# Designing an antibody Fv against ribosomal protein uS17

The target was bacterial small ribosomal subunit protein uS17: MTAEISSKLHHRVIGIVVSHKPQKTAVVKVVNQIVHPKYKKRYTIYSKYSAHDPNNICKEGDKVEIIPSKPFSKTKRFAVVRVIE

The starting Fv, with heavy (H:) and light (L:) chains each numbered sequentially, was: VH: DVQLQESGPSLVKPSQTLSLTCSVTGDSSALYQWSWIRKFPGNRLEYMGYVNLYGYIEYNPSLKSRISITRDTSKNQYYLDLNSVTTEDTATYYCANLARSYWGQGTLVTVSA VL: DIVLTQSPATLSVTPGNSVSLSCRASQSVQDFLHWYQQKSHESPRLLIKAASTLMSGIPSRFSGSGSGTDFTLSINSVETEDFGMYFCQQPLFSPTTFGGGTKLEIK

Predicted starting complex, target first:
């Protein structure tokens, strides 16, 4: 199966692999901080994504780049494209 | 236990295509992505692009009209083509796996008439 | 592109002394900042990943600190084998970029 991966992303979406228990699937946590425009306080937003990893190229603890892809399942809408660190 | 080695011509004329091969030997089972980086005279490094085992490719926008990175996974080889070169493309060219910090020895390519 | 500005361009030091090398990013790269060493006629070698994580096999006299836009590589008690070029690199934004380098040389 060939995943269609967009090469137009300018900002990499990078997260930490928190689980790789399912074969070919990495659960990636992306941590974002936003600043409330009025109160100037930082707020942390966590998002978890199931990312397709058909060759199991990453493991728990790796920082990886993911990109949007065609859905592989109801919850798997991303693909792992590289290990960053 | 993993080795990356660049190969190709050391001299290329302006307006021609610079073509290099990265050959990967040893136990490369944990390597899934390959980058090309070059070092200019004066020690400036430039990321050129990468390819992964699924065929995902990223190019530096500064090179996007001239660069092509391809692969032959059956030979464990990764290729760089840079079109329409000028003397400003004179550099040492490296292939690397940046995540695991494996680098080839580098190959100097001189562009001159 | 994210510009990484390294200073000083050249740093002369007597072996045994300690030094600090600076890398500043044009916008926040969080902790996504790597440090490489490149000695004459060698390929780059990763010293520090993620601003502060020392790579296996790298002497403990090397350390990294910083986050966001300001990063420092510190070398405690420089040894003669440490002379060469040092580069910072960010992988967070496309394209990946490197700093202009700091040359560490014997005084």
């Amino acid at each position: 199966m060939t995943a269609e991966i967009s090469s137009k992303l300018h900002h990499r979406v990078i997260g930490i692999v928190v689980s790789h228990k399912p074969q070919k699937t990495a659960v990636v946590k992306v941590v974002n901080q936003i600043v409330h425009p009025k109160y100037k306080k930082r707020y942390t937003i966590y998002s978890k994504y199931s990312a397709h990893d058909p060759n199991n190229i990453c493991k728990e603890g790796d920082k990886v780049e993911i990109i949007p892809s065609k859905p592989f399942s109801k919850t798997k809408r991303f693909a792992v494209v590289r290990v960053i660190e | 236990d993993v080795q990356l080695q660049e190969s190709g011509p050391s001299l290329v004329k302006p307006s021609q295509t610079l073509s290099l091969t990265c050959s990967v030997t040893g136990d490369s089972s944990a390597l899934y992505q390959w980058s090309w980086i070059r070092k200019f005279p004066g020690n400036r490094l430039e990321y050129m692009g990468y390819v992964n085992l699924y065929g995902y490719i990223e190019y530096n926008p500064s090179l996007k009209s001239r660069i092509s990175i391809t692969r032959d996974t059956s030979k464990n080889q990764y290729y760089l083509d840079l079109n329409s070169v000028t003397t400003e493309d004179t550099a040492t060219y490296y292939c690397a796996n940046l995540a695991r910090s494996y680098w080839g020895q580098g190959t100097l390519v001189t562009v001159s008439a | 592109d994210i510009v990484l500005t390294q200073s000083p361009a050249t740093l002369s030091v007597t072996p045994g002394n300690s030094v600090s090398l600076s890398c500043r990013a044009s916008q926040s790269v969080q902790d996504f900042l790597h440090w490489y060493q490149q000695k004459s006629h060698e390929s780059p070698r990763l010293l520090i990943k993620a601003a502060s994580t020392l790579m296996s096999g790298i002497p403990s006299r090397f350390s990294g600190s910083g986050s966001g836009t300001d990063f420092t590589l510190s070398i405690n008690s420089v040894e003669t084998e440490d002379f060469g070029m040092y580069f910072c690199q960010q992988p967070l934004f496309s394209p990946t970029t490197f700093g202009g380098g700091t040359k560490l040389e014997i005084k």

Nothing was measured in the laboratory; every structure and outcome here was computed.

## CDR-H1 and the light-chain contacts

The first candidate combined H:Q33Y, L:F32K and L:A50H. H:Gln33 had rested against target residues Arg82 and Val83, hydrogen-bonding to the latter's backbone; L:Phe32 had covered Ile14 and Lys63, and L:Ala50 had grazed Lys63 and Glu85. Predicted affinity decreased sharply. No reliable binding geometry emerged, so crowding by tyrosine or repulsion between L:Lys32 and Lys63 remained conjecture.

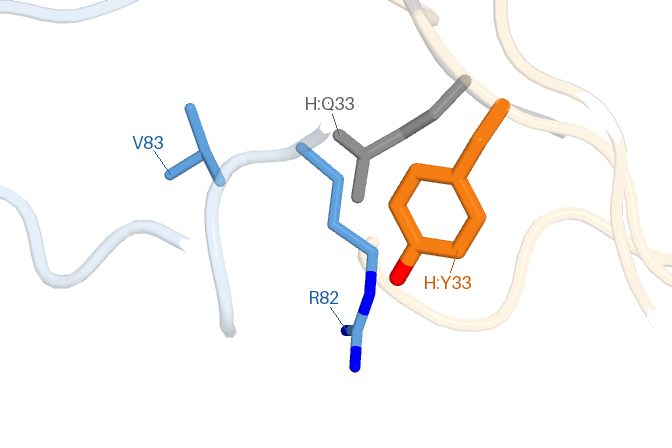
H:Q33Y near Arg82 and Val83, with the old side chain gray, the new one orange and target residues blue. Only one of the repeated predictions is pictured each time, with dashes for its possible hydrogen bonds; the discussion ignores those that don't recur across predictions.

Next came H:A30N, H:Y32L and H:Q33D. H:Ala30 had lacked a steady partner, H:Tyr32 had touched Ile57, and H:Gln33 had met Arg82 and Val83. Computed binding went up, and this candidate became the parent. H:Leu32 reached Val80, Val81 and Arg82 as well as Ile57, while H:Asp33 lay against Arg82 and H:Asn30 brushed Ile57. Leucine may have fitted this largely aliphatic patch better, with aspartate complementing the arginine, but their contributions were not separated.

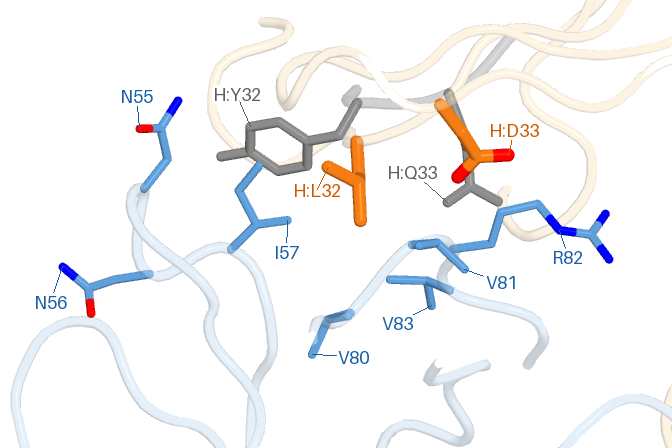
H:Y32L and H:Q33D with Ile57 and Val80 through Val83.

## CDR-L3 and the edge of the site

L:L92R replaced a leucine that contacted His11 and shared a backbone hydrogen bond with Arg12. Predicted binding was unchanged, and the parent was kept. The arginine also bonded to the backbone of Arg12, perhaps offsetting the lost packing.

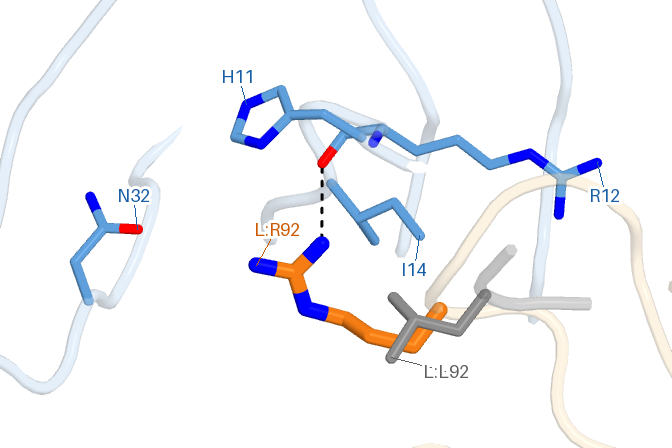
L:L92R near His11, Arg12 and Ile14.

H:N30V, H:Y59Q and L:F93I were tried together. H:Asn30 and H:Tyr59 had only skimmed Ile57 and Glu4, respectively, whereas L:Phe93 had leaned on His10 and His11 and bonded to Arg12 through its backbone. The set was computed to be unfavorable. The binder moved, L:Ile93 merely grazed Arg12, and H:Tyr54 lost Asn55. Removing the aromatic ring was a plausible, unisolated cause.

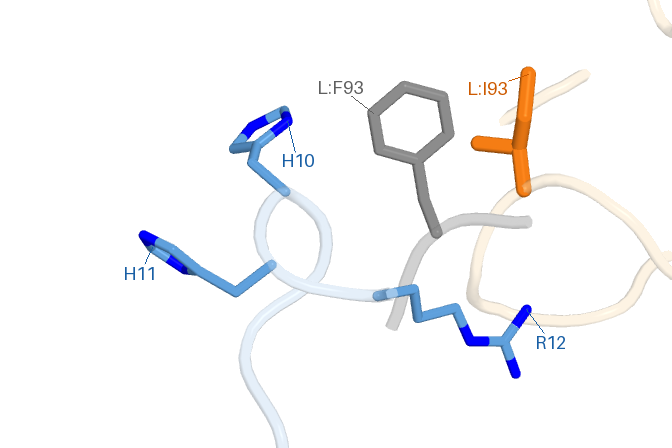
L:F93I beside His10, His11 and Arg12.

H:N30K revisited the asparagine at the fringe of Ile57. Predicted affinity held steady. Lysine made equally little contact, suggesting that this position contributed little.

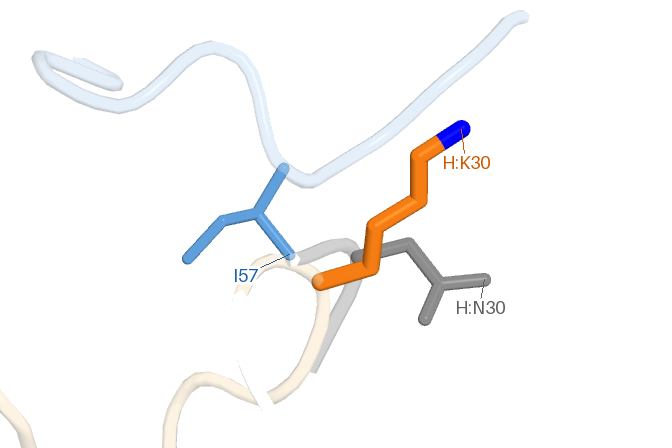
H:N30K near Ile57.

## CDR-H2 and the neighboring light-chain loop

H:Y56F removed the hydroxyl from a ring lying against Ile67, Ala79 and Val81. Computed binding stayed level. Phenylalanine preserved these contacts and added Ile5, so the hydroxyl seemed dispensable on this nonpolar surface.

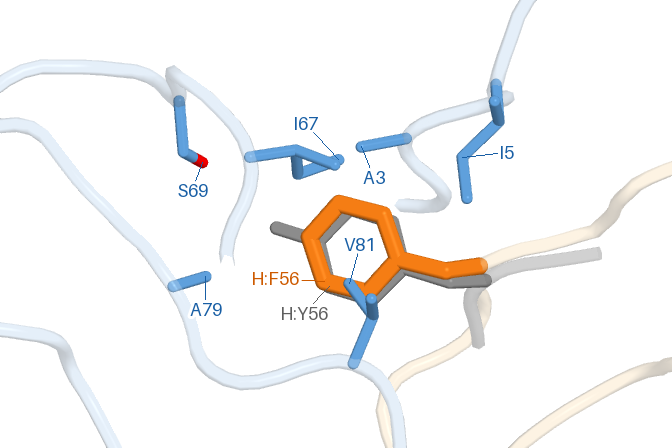
H:Y56F among Ile5, Ile67, Ala79 and Val81.

Another candidate carried H:N52P, H:L53N and L:S94H. H:Asn52 had hydrogen-bonded to the Val81 backbone, H:Leu53 had brushed Asn55 and Ile57, and L:Ser94 had bonded through its backbone to His10 while touching Arg12. The combination was predicted to impair binding severely. The complex could not be modelled with confidence. Proline cannot donate asparagine's hydrogen bond and may have distorted the loop, although either other substitution could have contributed.

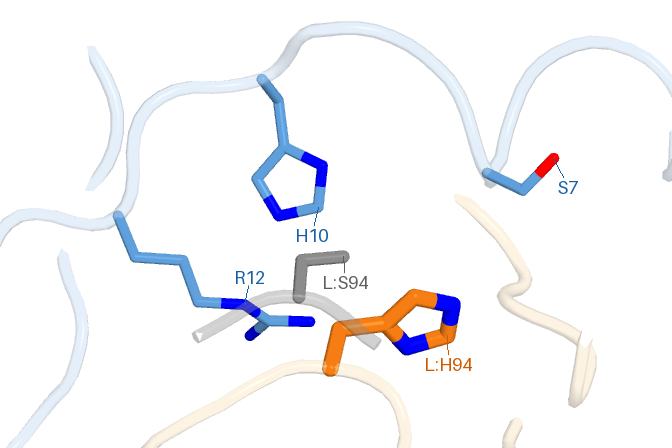
L:S94H near Ser7, His10 and Arg12.

H:Y50F altered a tyrosine touching Ile5 and Arg82. Predicted binding was essentially the same. Phenylalanine stayed against Arg82 and exchanged Ile5 for Val81, implying little need for the hydroxyl.

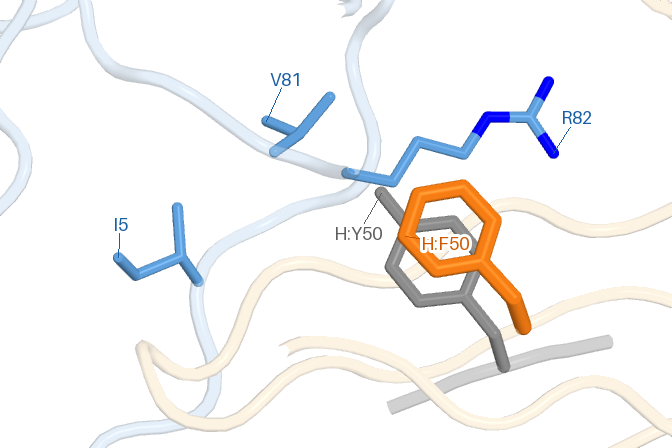
H:Y50F with Ile5, Val81 and Arg82.

## Around Arg12 and Arg82

L:T96D replaced a threonine hydrogen-bonded to Arg12. Predicted affinity increased, making this the new parent. L:Asp96 formed salt bridges with both Arg12 and Arg82. Nearby, H:Asp33 gained a salt bridge to Arg82, H:Ser35 a hydrogen bond to it, and H:Leu32 a contact with Val83, although L:Phe93 lost its bond to Arg12. A carboxylate probably suited this spot because it offset two neighboring positive charges. As a lone substitution, it could take the credit.

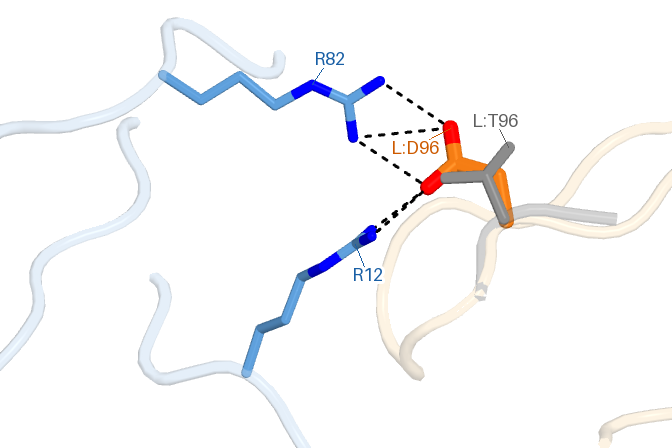
L:T96D with Arg12 and Arg82.

L:F93I, L:S94V and L:D96K changed the residues that touched His11, bonded to His10 and bridged the two arginines, respectively. Computed binding went down steeply. The binder shifted, L:Ile93 had no steady contact, L:Val94 lost the His10 bond, and L:Lys96 sat near Arg82, which H:Asp33 released. Charge repulsion likely compounded the loss of loop contacts.

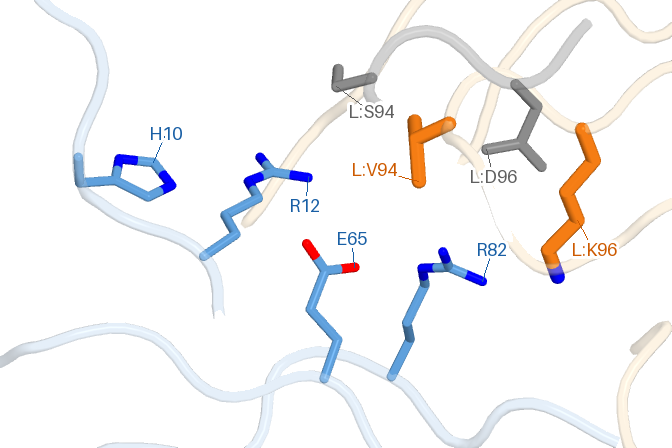
L:S94V and L:D96K near His10, Arg12, Glu65 and Arg82.

The next candidate joined H:D33N, H:Y54N and L:D96L. Both aspartates had paired with Arg82, L:Asp96 also with Arg12, and H:Tyr54 had engaged Asp53, Pro54 and Asn55. Predicted binding was greatly reduced. H:Asn54 retained the tyrosine's hydrogen bonds, but the aspartates' salt bridges vanished, the binder moved, and H:Leu32 left Val80, Val81 and Arg82. Neutralizing both acids seemed the likeliest cause.

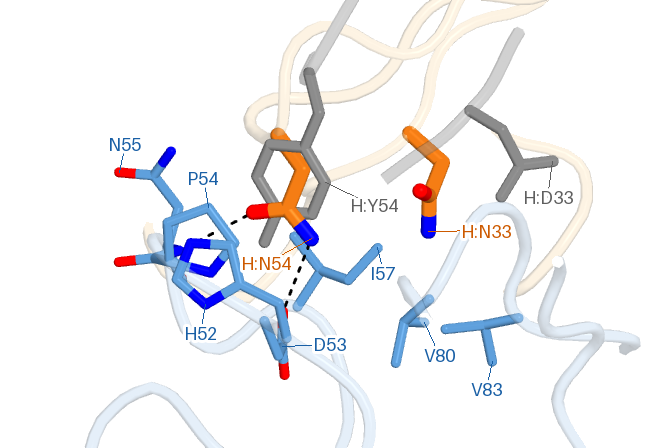
H:Y54N and H:D33N with Asp53, Pro54, Asn55, Ile57 and Val83.

H:D33N and L:D96L, at the same two arginine partners, then appeared with L:P91R. L:Pro91 had touched Ile84 and bonded to Arg12 through its backbone. This too was computed to be strongly unfavorable. H:Asn33 and L:Arg91 made backbone hydrogen bonds along the target strand, while L:Leu96 scarcely reached Arg82. The new bonds apparently could not replace the ion pairs, though the added positive charge may also have hurt.

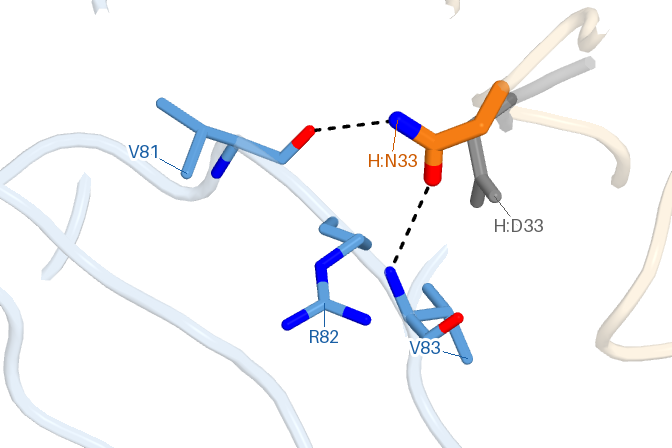
H:D33N beside Val81, Arg82 and Val83.

## CDR-H2 and its surroundings

H:N52V, H:Y54Q and H:Y56W replaced the hydrogen-bond partner of Val81, the ring against Asp53 through Asn55, and the ring against Ile67 and Val81. Predicted affinity decreased substantially. H:Trp56 kept its neighbors, but H:Val52 lost the hydrogen bond, and H:Gln54 gave up Asp53 and Asn55 while bonding to Val80. H:Leu32 also left Val80 through Arg82. The polar contacts may have helped seat both heavy-chain loops.

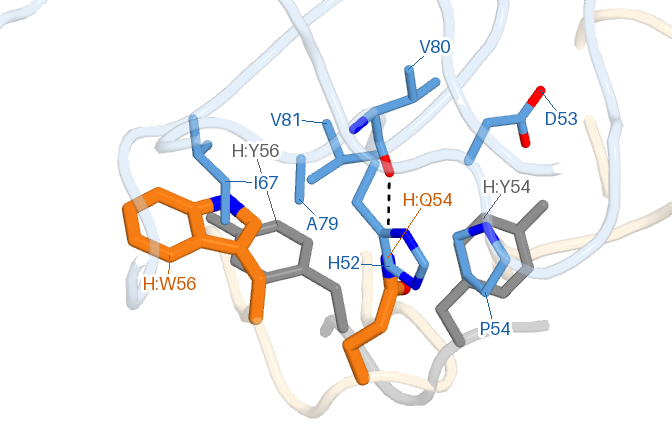
H:Y54Q and H:Y56W near Asp53, Pro54, Ile67, Val80 and Val81.

H:Y50K was combined with L:K49N and L:F93N. In this parent, H:Tyr50 had bonded to Glu65 and flanked Arg82, L:Lys49 had grazed Glu85, and L:Phe93 had touched His11. The candidate was predicted to impair binding. L:Asn49 contacted Glu85 and L:Asn93 bonded to His11. H:Lys50 paired with Glu65 but approached both arginines, and H:Asp33 lost its salt bridge. Repulsion may have outweighed the new ion pair.

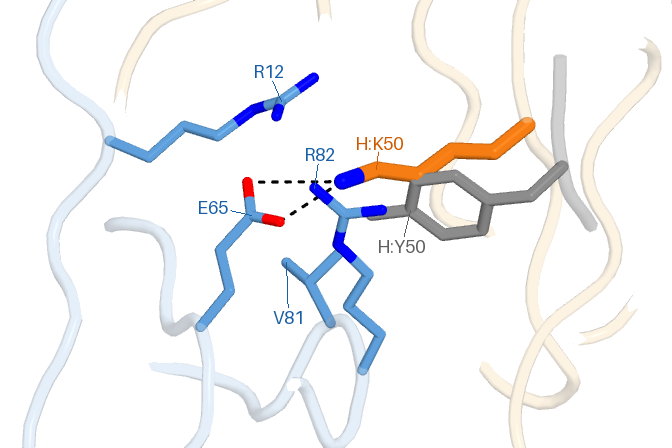
H:Y50K among Arg12, Glu65, Val81 and Arg82.

H:Y50L, H:L98I and L:S94N followed. H:Tyr50 had contacted Glu65 and Arg82, H:Leu98 had skimmed Arg82, and L:Ser94 had met His10 and Arg12. Computed binding hardly moved. H:Leu50 stayed against Arg82, H:Ile98 remained marginal, and L:Asn94 kept the His10 bond while adding one to Arg12. H:Asp33 lost its salt bridge here too, so that loss alone was unlikely to explain the preceding result.

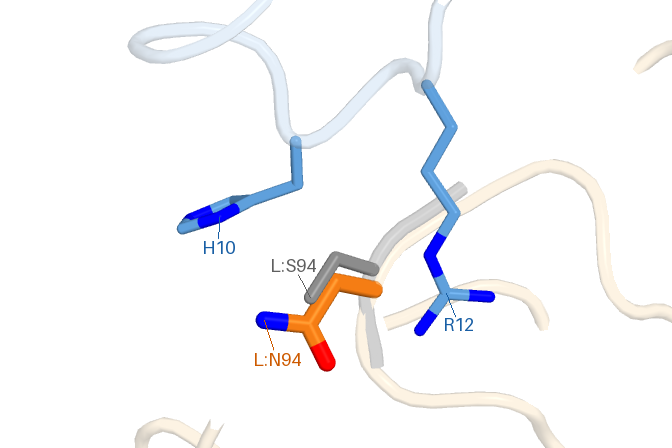
L:S94N with His10 and Arg12.

H:D33E, H:Y56L and L:D31E altered an aspartate paired with Arg82, the ring against Ile67 and Val81, and an aspartate paired with Lys63. Predicted binding was reduced by a wide margin. L:Glu31 kept its salt bridge, H:Glu33 did not, and H:Leu56 traded Ile67 for Ile5. H:Leu32 lost Ile57 and Val83. The longer acid or the missing ring may have disturbed the fit, despite new contacts at the target's N-terminus.

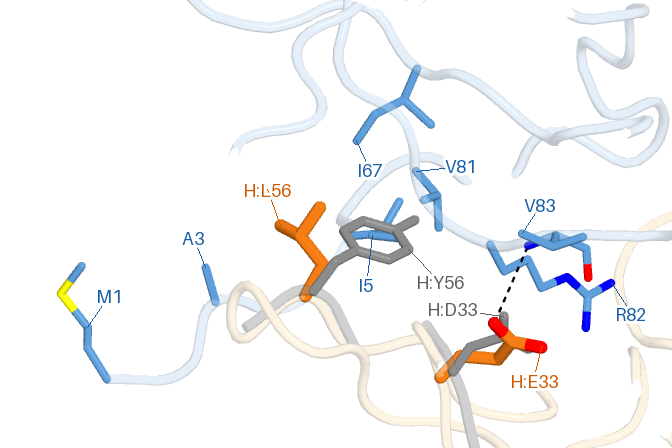
H:D33E and H:Y56L near Ile5, Ile67, Val81, Arg82 and Val83.

## The light chain at His10 and Glu85

L:S94A trimmed the serine that touched Arg12 and shared a backbone hydrogen bond with His10. Predicted affinity was unaffected. Alanine preserved both interactions, suggesting that the main chain mattered more than the hydroxyl.

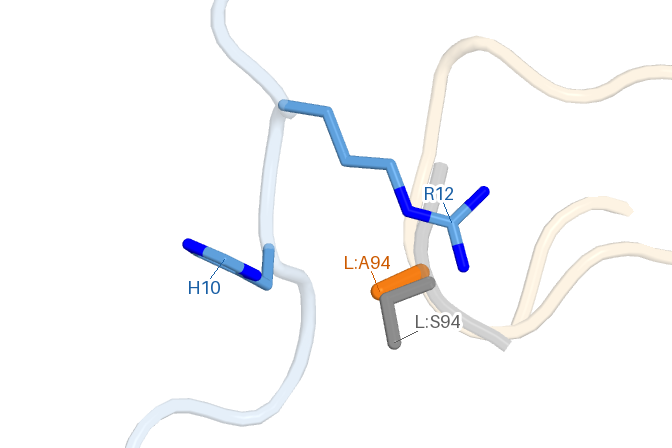
L:S94A beside His10 and Arg12.

L:K49R replaced the framework lysine that had only grazed Glu85. Predicted binding was unchanged. Arginine formed a salt bridge with Glu85, so the contacts did not explain the lack of benefit.

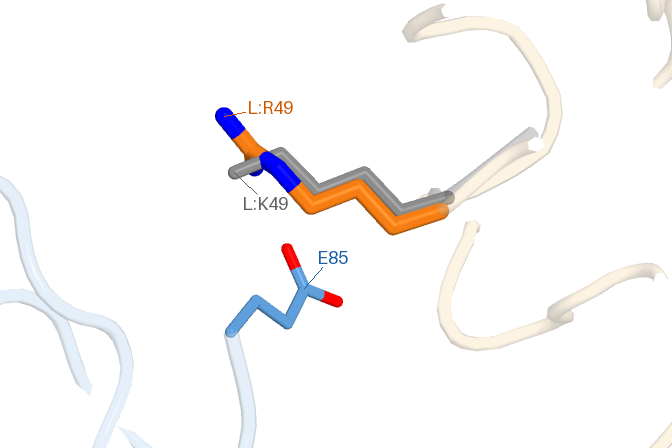
L:K49R near Glu85.

## What the target wants

The best design carried H:A30N, H:Y32L, H:Q33D and L:T96D: VH: DVQLQESGPSLVKPSQTLSLTCSVTGDSSNLLDWSWIRKFPGNRLEYMGYVNLYGYIEYNPSLKSRISITRDTSKNQYYLDLNSVTTEDTATYYCANLARSYWGQGTLVTVSA VL: DIVLTQSPATLSVTPGNSVSLSCRASQSVQDFLHWYQQKSHESPRLLIKAASTLMSGIPSRFSGSGSGTDFTLSINSVETEDFGMYFCQQPLFSPDTFGGGTKLEIK

Its predicted binding was much better than that of the starting Fv, with moderate confidence in the modelled interface.

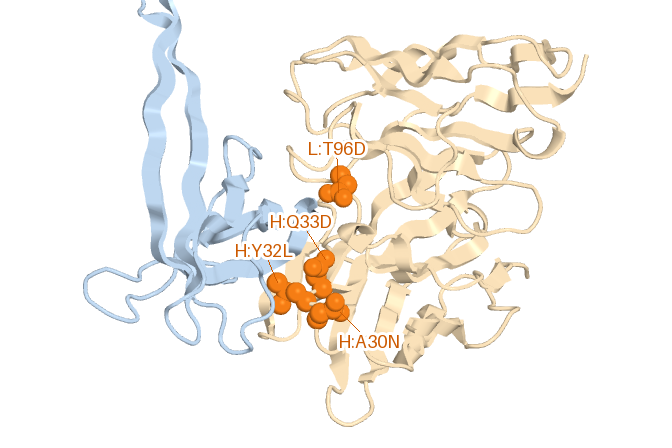
The final complex, with the target pale blue, the binder pale orange and changed side chains as orange spheres.

Above all, the predictions favored negative charge facing Arg12 and Arg82. Aspartate at L:96 had the clearest support. Aspartate at H:33 and leucine at H:32, against Ile57 and Val80 through Val83, were favored as part of a group.

The predictions also favored retaining H:Asn52 for the Val81 backbone, H:Tyr54 for Asp53 through Asn55, and L:Phe93 for His11, although these were only changed in combinations. Tyrosine or phenylalanine suited H:56, an uncharged aromatic or leucine suited H:50, and serine, alanine or asparagine at L:94 preserved the His10 backbone bond. H:30, L:49 and L:92 tolerated the single substitutions tried.

The changes to avoid, as judged from combined substitutions, were lysine at H:50 or L:96, neutralizing both aspartates, and replacements that gave up the backbone bonds to Val81 or His10. An extra contact did not guarantee higher predicted affinity; the computed gains came with complementing the arginine pair and fitting the nonpolar patch beside it.